Target, a TNase-like domain-containing protein: MQILLALGLALSQPQAIDGDTLRDAEGERYRVENIDAPETGPRSECPEERVLGAAATAYVAAWLQQARSVEAHPVGRRDRYGRVVARIEIDGVDLGERLITRGLAQPWRGRKATFCAGAWLLPAAR

Starting nanobody (VHH), numbered sequentially rather than by an antibody scheme: QVQLQESGGGLVQAGGSLRLSCAASGSTIRNSFVGWYRQAPGKQREFVAISLGDLTDYAGSVKGRFTISRDNAKNTVYLQMNSLEPEDTAVYYCNVRIDALQYWGQGTQVTVSA

All structures and binding outcomes described here come from computation, not from experiment.

## Trial 1

I29L/L52Q greatly improves predicted target engagement over the starting design and becomes the baseline. Binder position 29, in CDR1, makes no steady contact before or after. In CDR2, L52 grazes target A55, and the polar glutamine grazes target V51 and A55. These marginal contacts do not explain the gain.

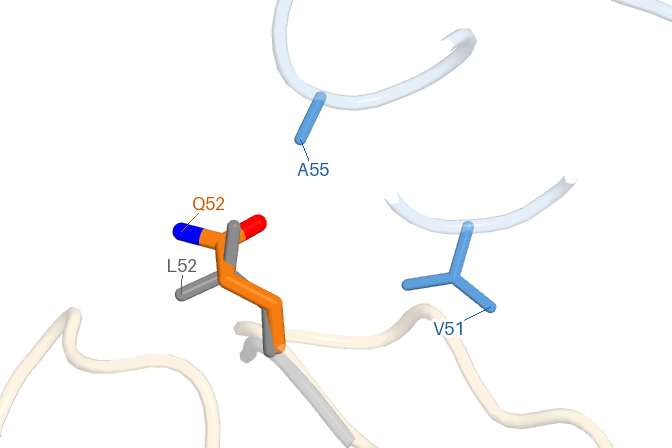
L52Q beside target V51 and A55, with the old side chain in gray, the new one in orange and target residues in blue. Throughout, dashed lines are the polar contacts of just the one model drawn; some don't hold up in repeat predictions, and the text doesn't count them.

## Trial 2

For F33S/L55R, predicted binding strength shrinks sharply, and the baseline stands. In CDR1, the F33 ring lies against target V51, L52, A55 and L104, whereas serine only brushes target L52. In CDR2, R55 keeps leucine's contacts with target A54 and A55 but not V51. The pose shifts, and binder A100 loses its backbone hydrogen bond to target L122. Both mutations put polar groups against a nonpolar surface, a plausible cause.

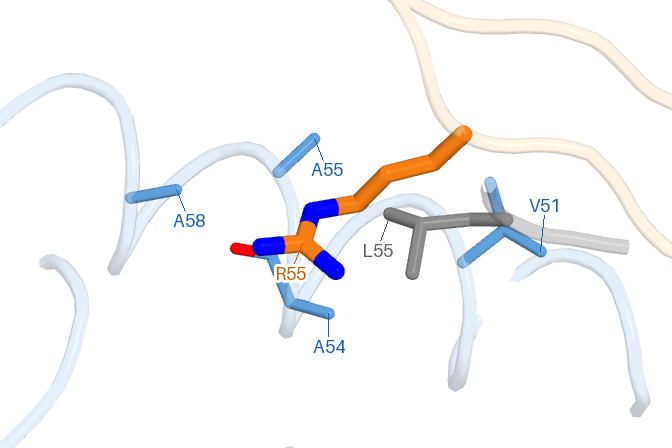
L55R beside target V51, A54, A55 and A58.

## Trial 3

In F33I/D57L, modelled recognition of the target is far poorer, and the pair is dropped. The mutations remove the F33 ring and the charge of CDR2 residue D57, which rests on target P47 and forms a salt bridge with target R50. No reliable pose emerges, so the new contacts are unknown.

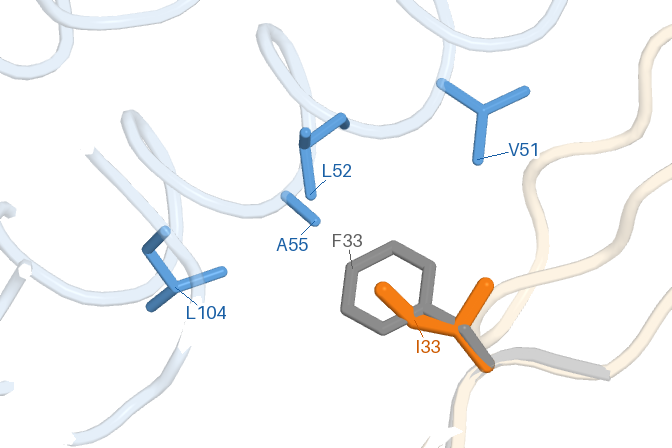
F33I laid onto the baseline pose, with target V51, L52, A55 and L104.

## Trial 4

Y58F/D99Y leaves predicted engagement comparable to the baseline and is not carried forward. CDR2 position 58 grazes target P47 with or without its hydroxyl. In CDR3, tyrosine lies against target R102 as D99 does, suggesting that this contact does not require a negative charge.

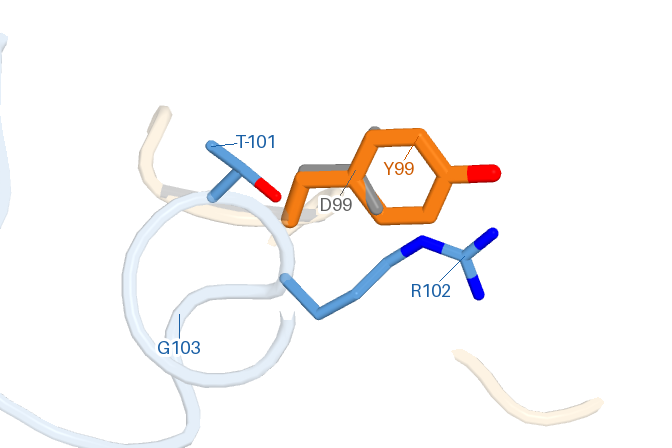
D99Y beside target T101, R102 and G103.

## Trial 5

For D57L/Y58F, expected binding strength falls steeply, and the baseline is kept. The variant cannot be placed with confidence. Since Y58F is tolerated in trial 4, suspicion falls on L57, which resembles aspartate in size but cannot pair with the charge of target R50.

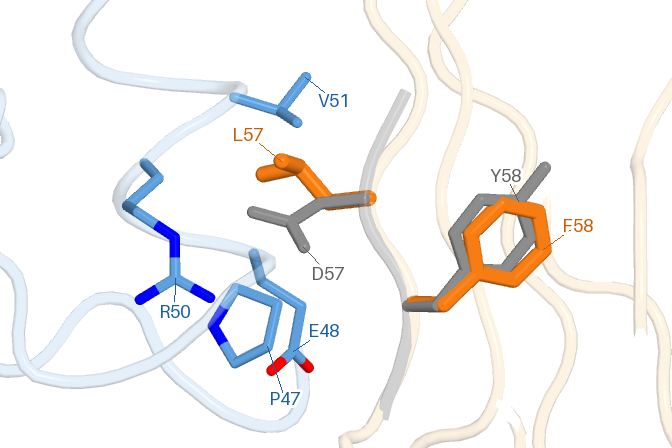
D57L/Y58F laid onto the baseline pose, with target P47, E48, R50 and V51.

## Trial 6

In F33L/I50F, predicted recognition is much poorer, and neither mutation is retained. Binder F33 and CDR2 residue I50 both contact target V51, with I50 also meeting target E48. The variant has no dependable pose, which suggests that a ring at binder position 50 cannot replace the one at 33.

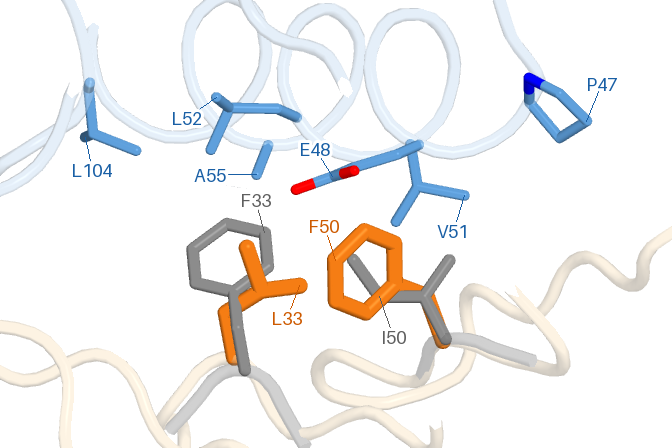
F33L/I50F beside target P47, E48, V51, L52, A55 and L104.

## Trial 7

F33D/D57F strongly reduces computed engagement, leaving the baseline unchanged. The exchange puts a carboxylate where the binder meets a hydrophobic patch, and an uncharged ring where it pairs with target R50. Either mismatch could explain why no convincing pose is found.

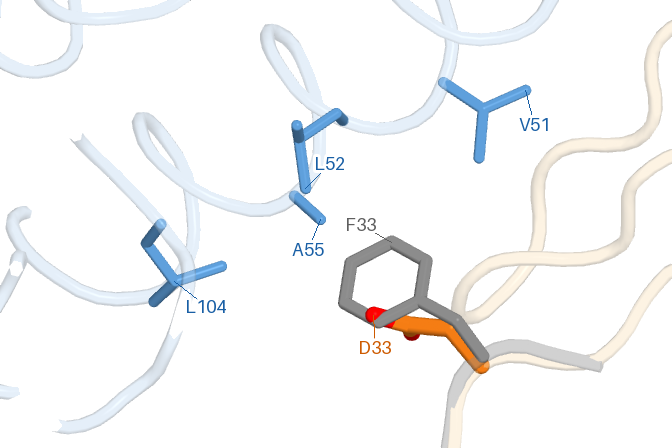
F33D laid onto the baseline pose, with target V51, L52, A55 and L104.

## Trial 8

For Y58F/A100E, predicted binding weakens greatly, and the variant is set aside. F58 still grazes target P47. In CDR3, E100 meets target T101 but lacks alanine's backbone hydrogen bond to target L122. Binder Q102 also loses its bonds to target G118 and L122, although binder R97 gains one to target G103. Given trial 4, the likelier cause is the larger, charged glutamate disturbing CDR3's backbone pairing.

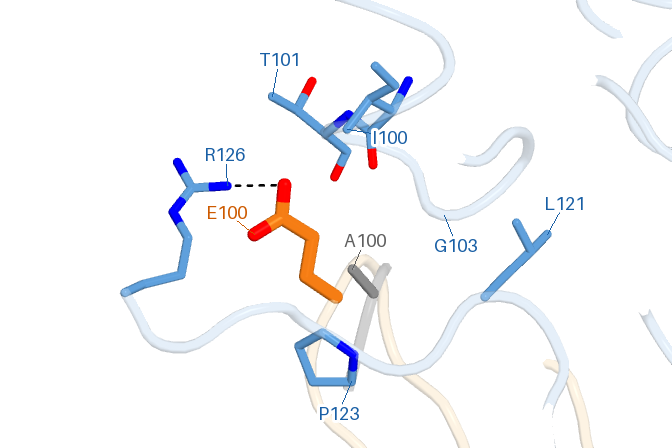
A100E beside target I100, T101, G103, L121, P123 and R126.

## Trial 9

In F33W/I50W, modelled recognition is far poorer, so the baseline holds. No trustworthy pose is obtained. Tryptophan preserves hydrophobic character, but two bulky ring systems may not fit where binder F33 and I50 converge on target V51.

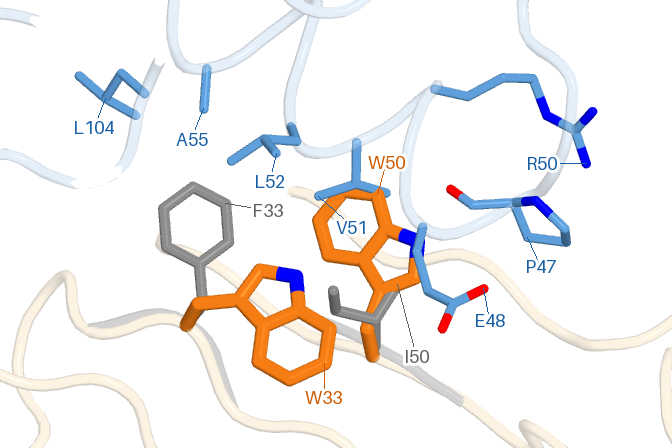
F33W/I50W laid onto the baseline pose, with target residues including E48, V51, L52 and L104.

## Trial 10

I50V/D57R lowers predicted engagement far below the baseline and is discarded. Valine shortens the side chain that meets target E48 and V51, while arginine replaces the salt-bridge partner of target R50 with a like charge. Repulsion is plausible, but there is no reliable pose to confirm it.

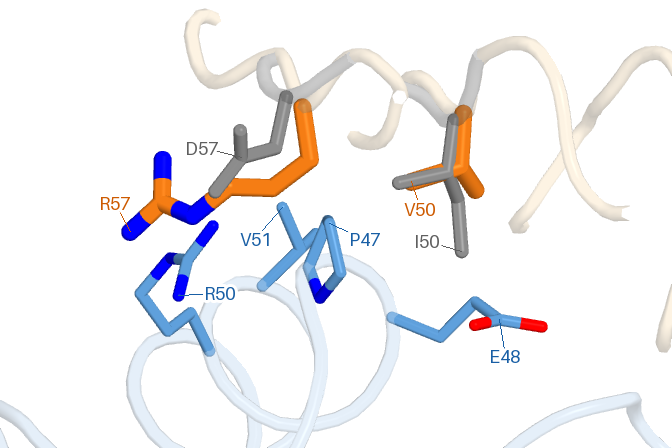
I50V/D57R laid onto the baseline pose, with target P47, E48, R50 and V51.

## Trial 11

For R30S/L101Y, predicted binding strength grows, and the variant becomes the baseline. CDR1 position 30 has no steady contact in either form. In CDR3, L101 contacts only target L122, whereas tyrosine also reaches target A124 and A125. Wider coverage of this nonpolar loop may explain the gain, although a contribution from R30S cannot be excluded.

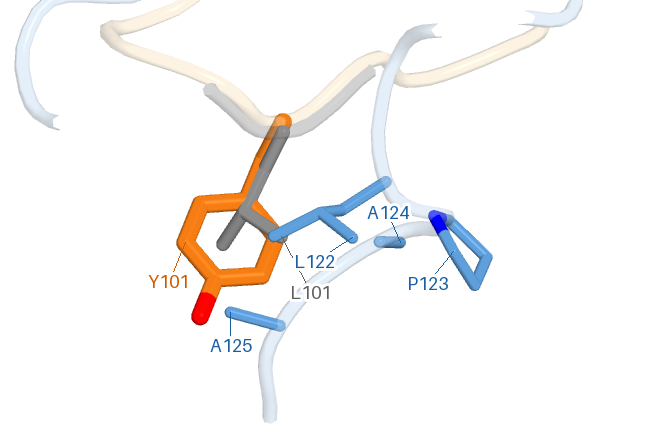
L101Y beside target L122, P123, A124 and A125.

## Trial 12

In D57P/Y103H, computed recognition is much poorer, and the baseline stays. Proline contacts target V51 in place of P47 and gives up the salt bridge to target R50. In CDR3, H103 meets target A125, where tyrosine meets A124. The pose shifts and binder F33 loses target V51, A55 and L104, so the disruption extends beyond the mutated sites.

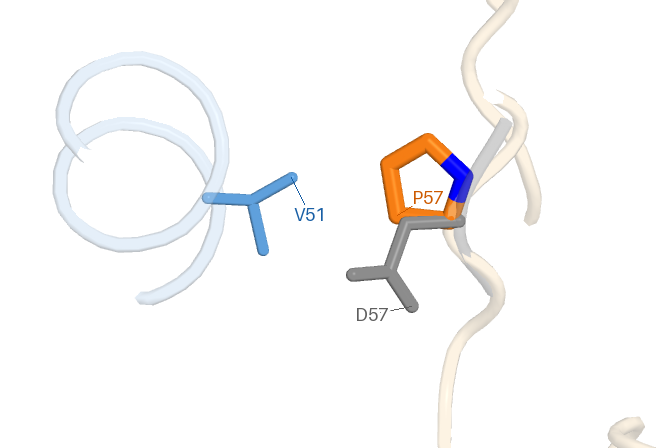
D57P beside target V51, with the baseline binder laid onto the new pose.

## Trial 13

L55F/Y103R greatly reduces predicted engagement and is not adopted. F55 adds target A58 to leucine's contacts with target A54 and A55, but R103 only skims target A124. Binder Q102 loses its hydrogen bonds to target G118, L122 and A124. The loosening of CDR3 appears to outweigh the added packing.

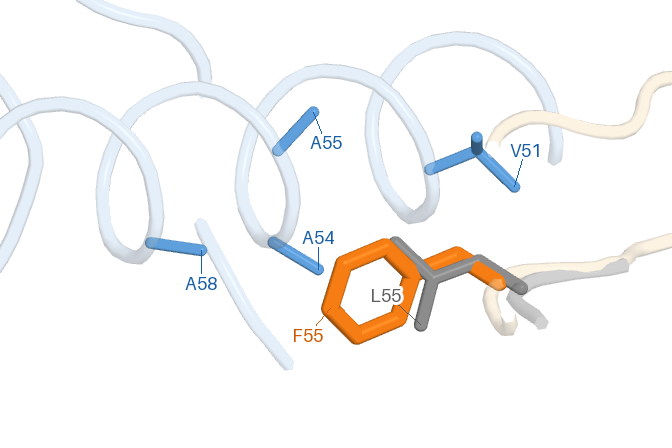
L55F beside target V51, A54, A55 and A58.

## Trial 14

For L55W/D99T, modelled binding strength drops sharply, and the baseline remains. W55 keeps leucine's contacts and adds target V51 and A58, T99 still meets target R102, and binder R97 gains a salt bridge to target E48. The contacts do not account for the loss, a reminder that more contact need not mean a better design.

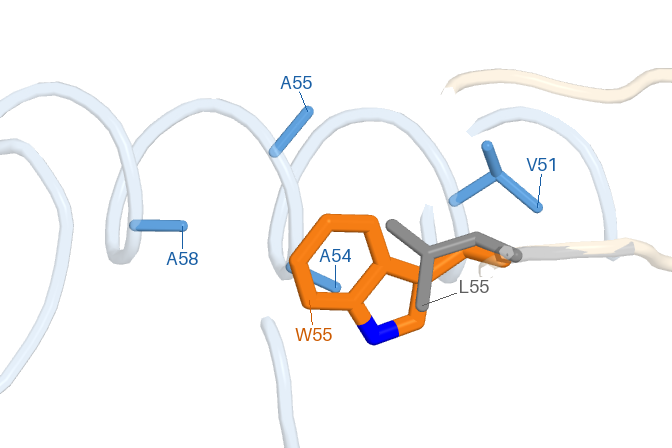
L55W beside target V51, A54, A55 and A58.

## Trial 15

In I50V/L55I, predicted recognition is poorer, and the pair is dropped. V50 keeps target V51 but loses E48, and I55 trades target A55 for V51. Binder F33 gains target E48 while losing V51, A55 and L104, and binder D99 forms a salt bridge with target R102. Even conservative changes around the F33 ring seem able to unseat it.

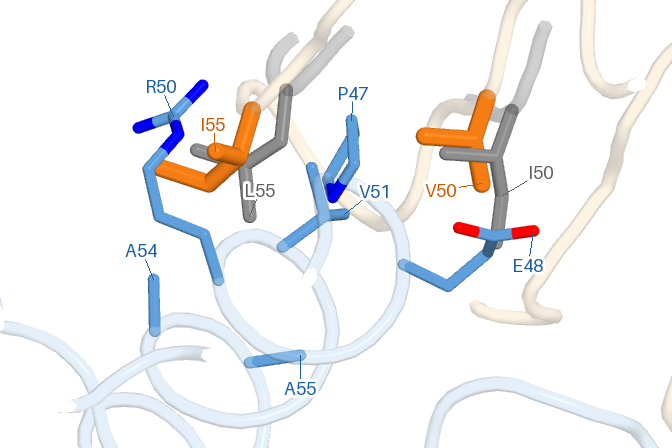
I50V/L55I beside target P47, E48, R50, V51, A54 and A55.

## Trial 16

Y101V/Q102Y leaves expected engagement far below the baseline, which is retained. V101 keeps none of tyrosine's steady contacts. Y102 lies against target W120 and L121 but lacks glutamine's hydrogen bonds to target G118, L122 and A124, and binder A100 loses its bond to target L122. The new packing apparently cannot replace the backbone pairing and the Y101 ring.

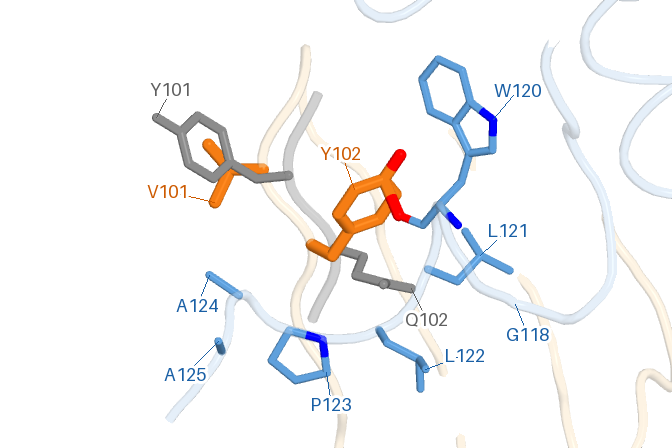
Y101V/Q102Y beside target G118 and W120 through A125.

## Trial 17

For D57K/Y101L, predicted binding strength shrinks greatly, and the variant is discarded. It cannot be positioned reliably. Leucine at binder position 101 supports a defined pose in earlier baselines, so the stronger suspect is K57, which would bring a positive charge near target R50.

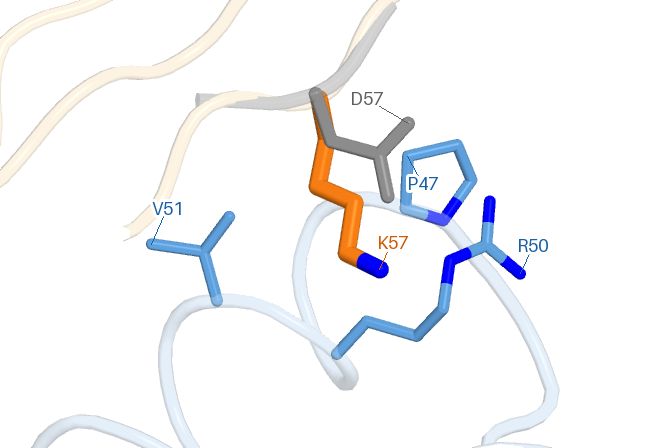
D57K laid onto the baseline pose, with target P47, R50 and V51.

## Trial 18

In L55Y/Q102M, modelled recognition is poorer, and the baseline stands. Y55 adds target V51 and A58 to leucine's contacts. M102 lies against target G118 and L121 and keeps the backbone bond to target L122, but glutamine's hydrogen bonds to target G118 and A124 disappear. Those lost bonds, the bulkier residue at binder position 55, or both may be responsible.

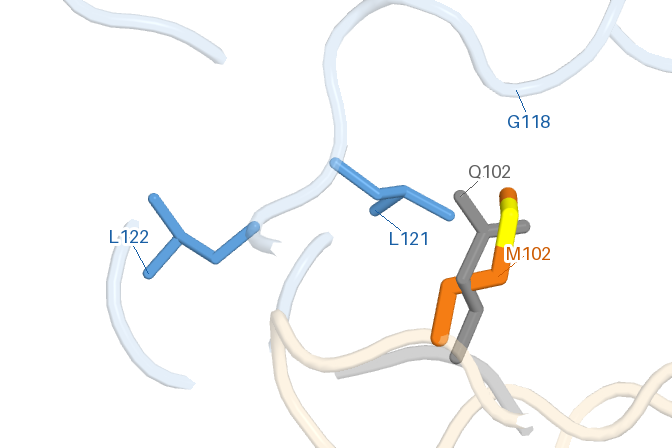
Q102M beside target G118, L121 and L122.

## Final design and target preferences

The best design carries I29L/R30S/L52Q/L101Y, from trials 1 and 11: QVQLQESGGGLVQAGGSLRLSCAASGSTLSNSFVGWYRQAPGKQREFVAISQGDLTDYAGSVKGRFTISRDNAKNTVYLQMNSLEPEDTAVYYCNVRIDAYQYWGQGTQVTVSA

It is predicted to bind far better than the starting design, and its interface is modelled with confidence.

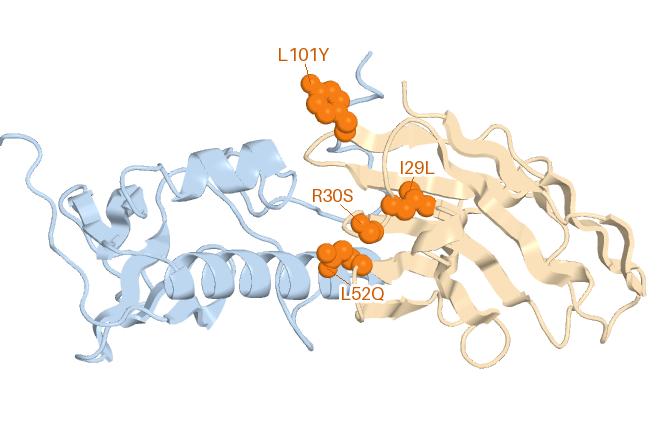
The final complex, with the target in pale blue, the binder in pale orange and the side chains of I29L/R30S/L52Q/L101Y as orange spheres.

The predictions favor a binder that holds two parts of the target, although paired mutations make each single-position preference an inference. On the target helix spanning P47 to A55, they favor closely fitted hydrophobic side chains: phenylalanine at binder position 33, which also reaches target L104, isoleucine at 50 and leucine at 55. Binder D57 supplies a negative charge for target R50. The framework contributes two untested residues, Y37, hydrogen-bonded to target E48, and F47, resting on target P47 and E48.

On the target loop spanning G118 to A125, the predictions favor a CDR3 that pairs backbone to backbone through a small A100 and through Q102, which also hydrogen-bonds to target G118. Binder R97 contacts target L121, and aromatic Y101 and Y103 cover the loop's other nonpolar contacts. Binder positions 58 and 99 tolerate phenylalanine and tyrosine, respectively.

The predictions argue against replacing binder F33, removing or reversing the charge of D57, reshaping I50 or L55, and gaining side-chain contact at the expense of CDR3's hydrogen bonds.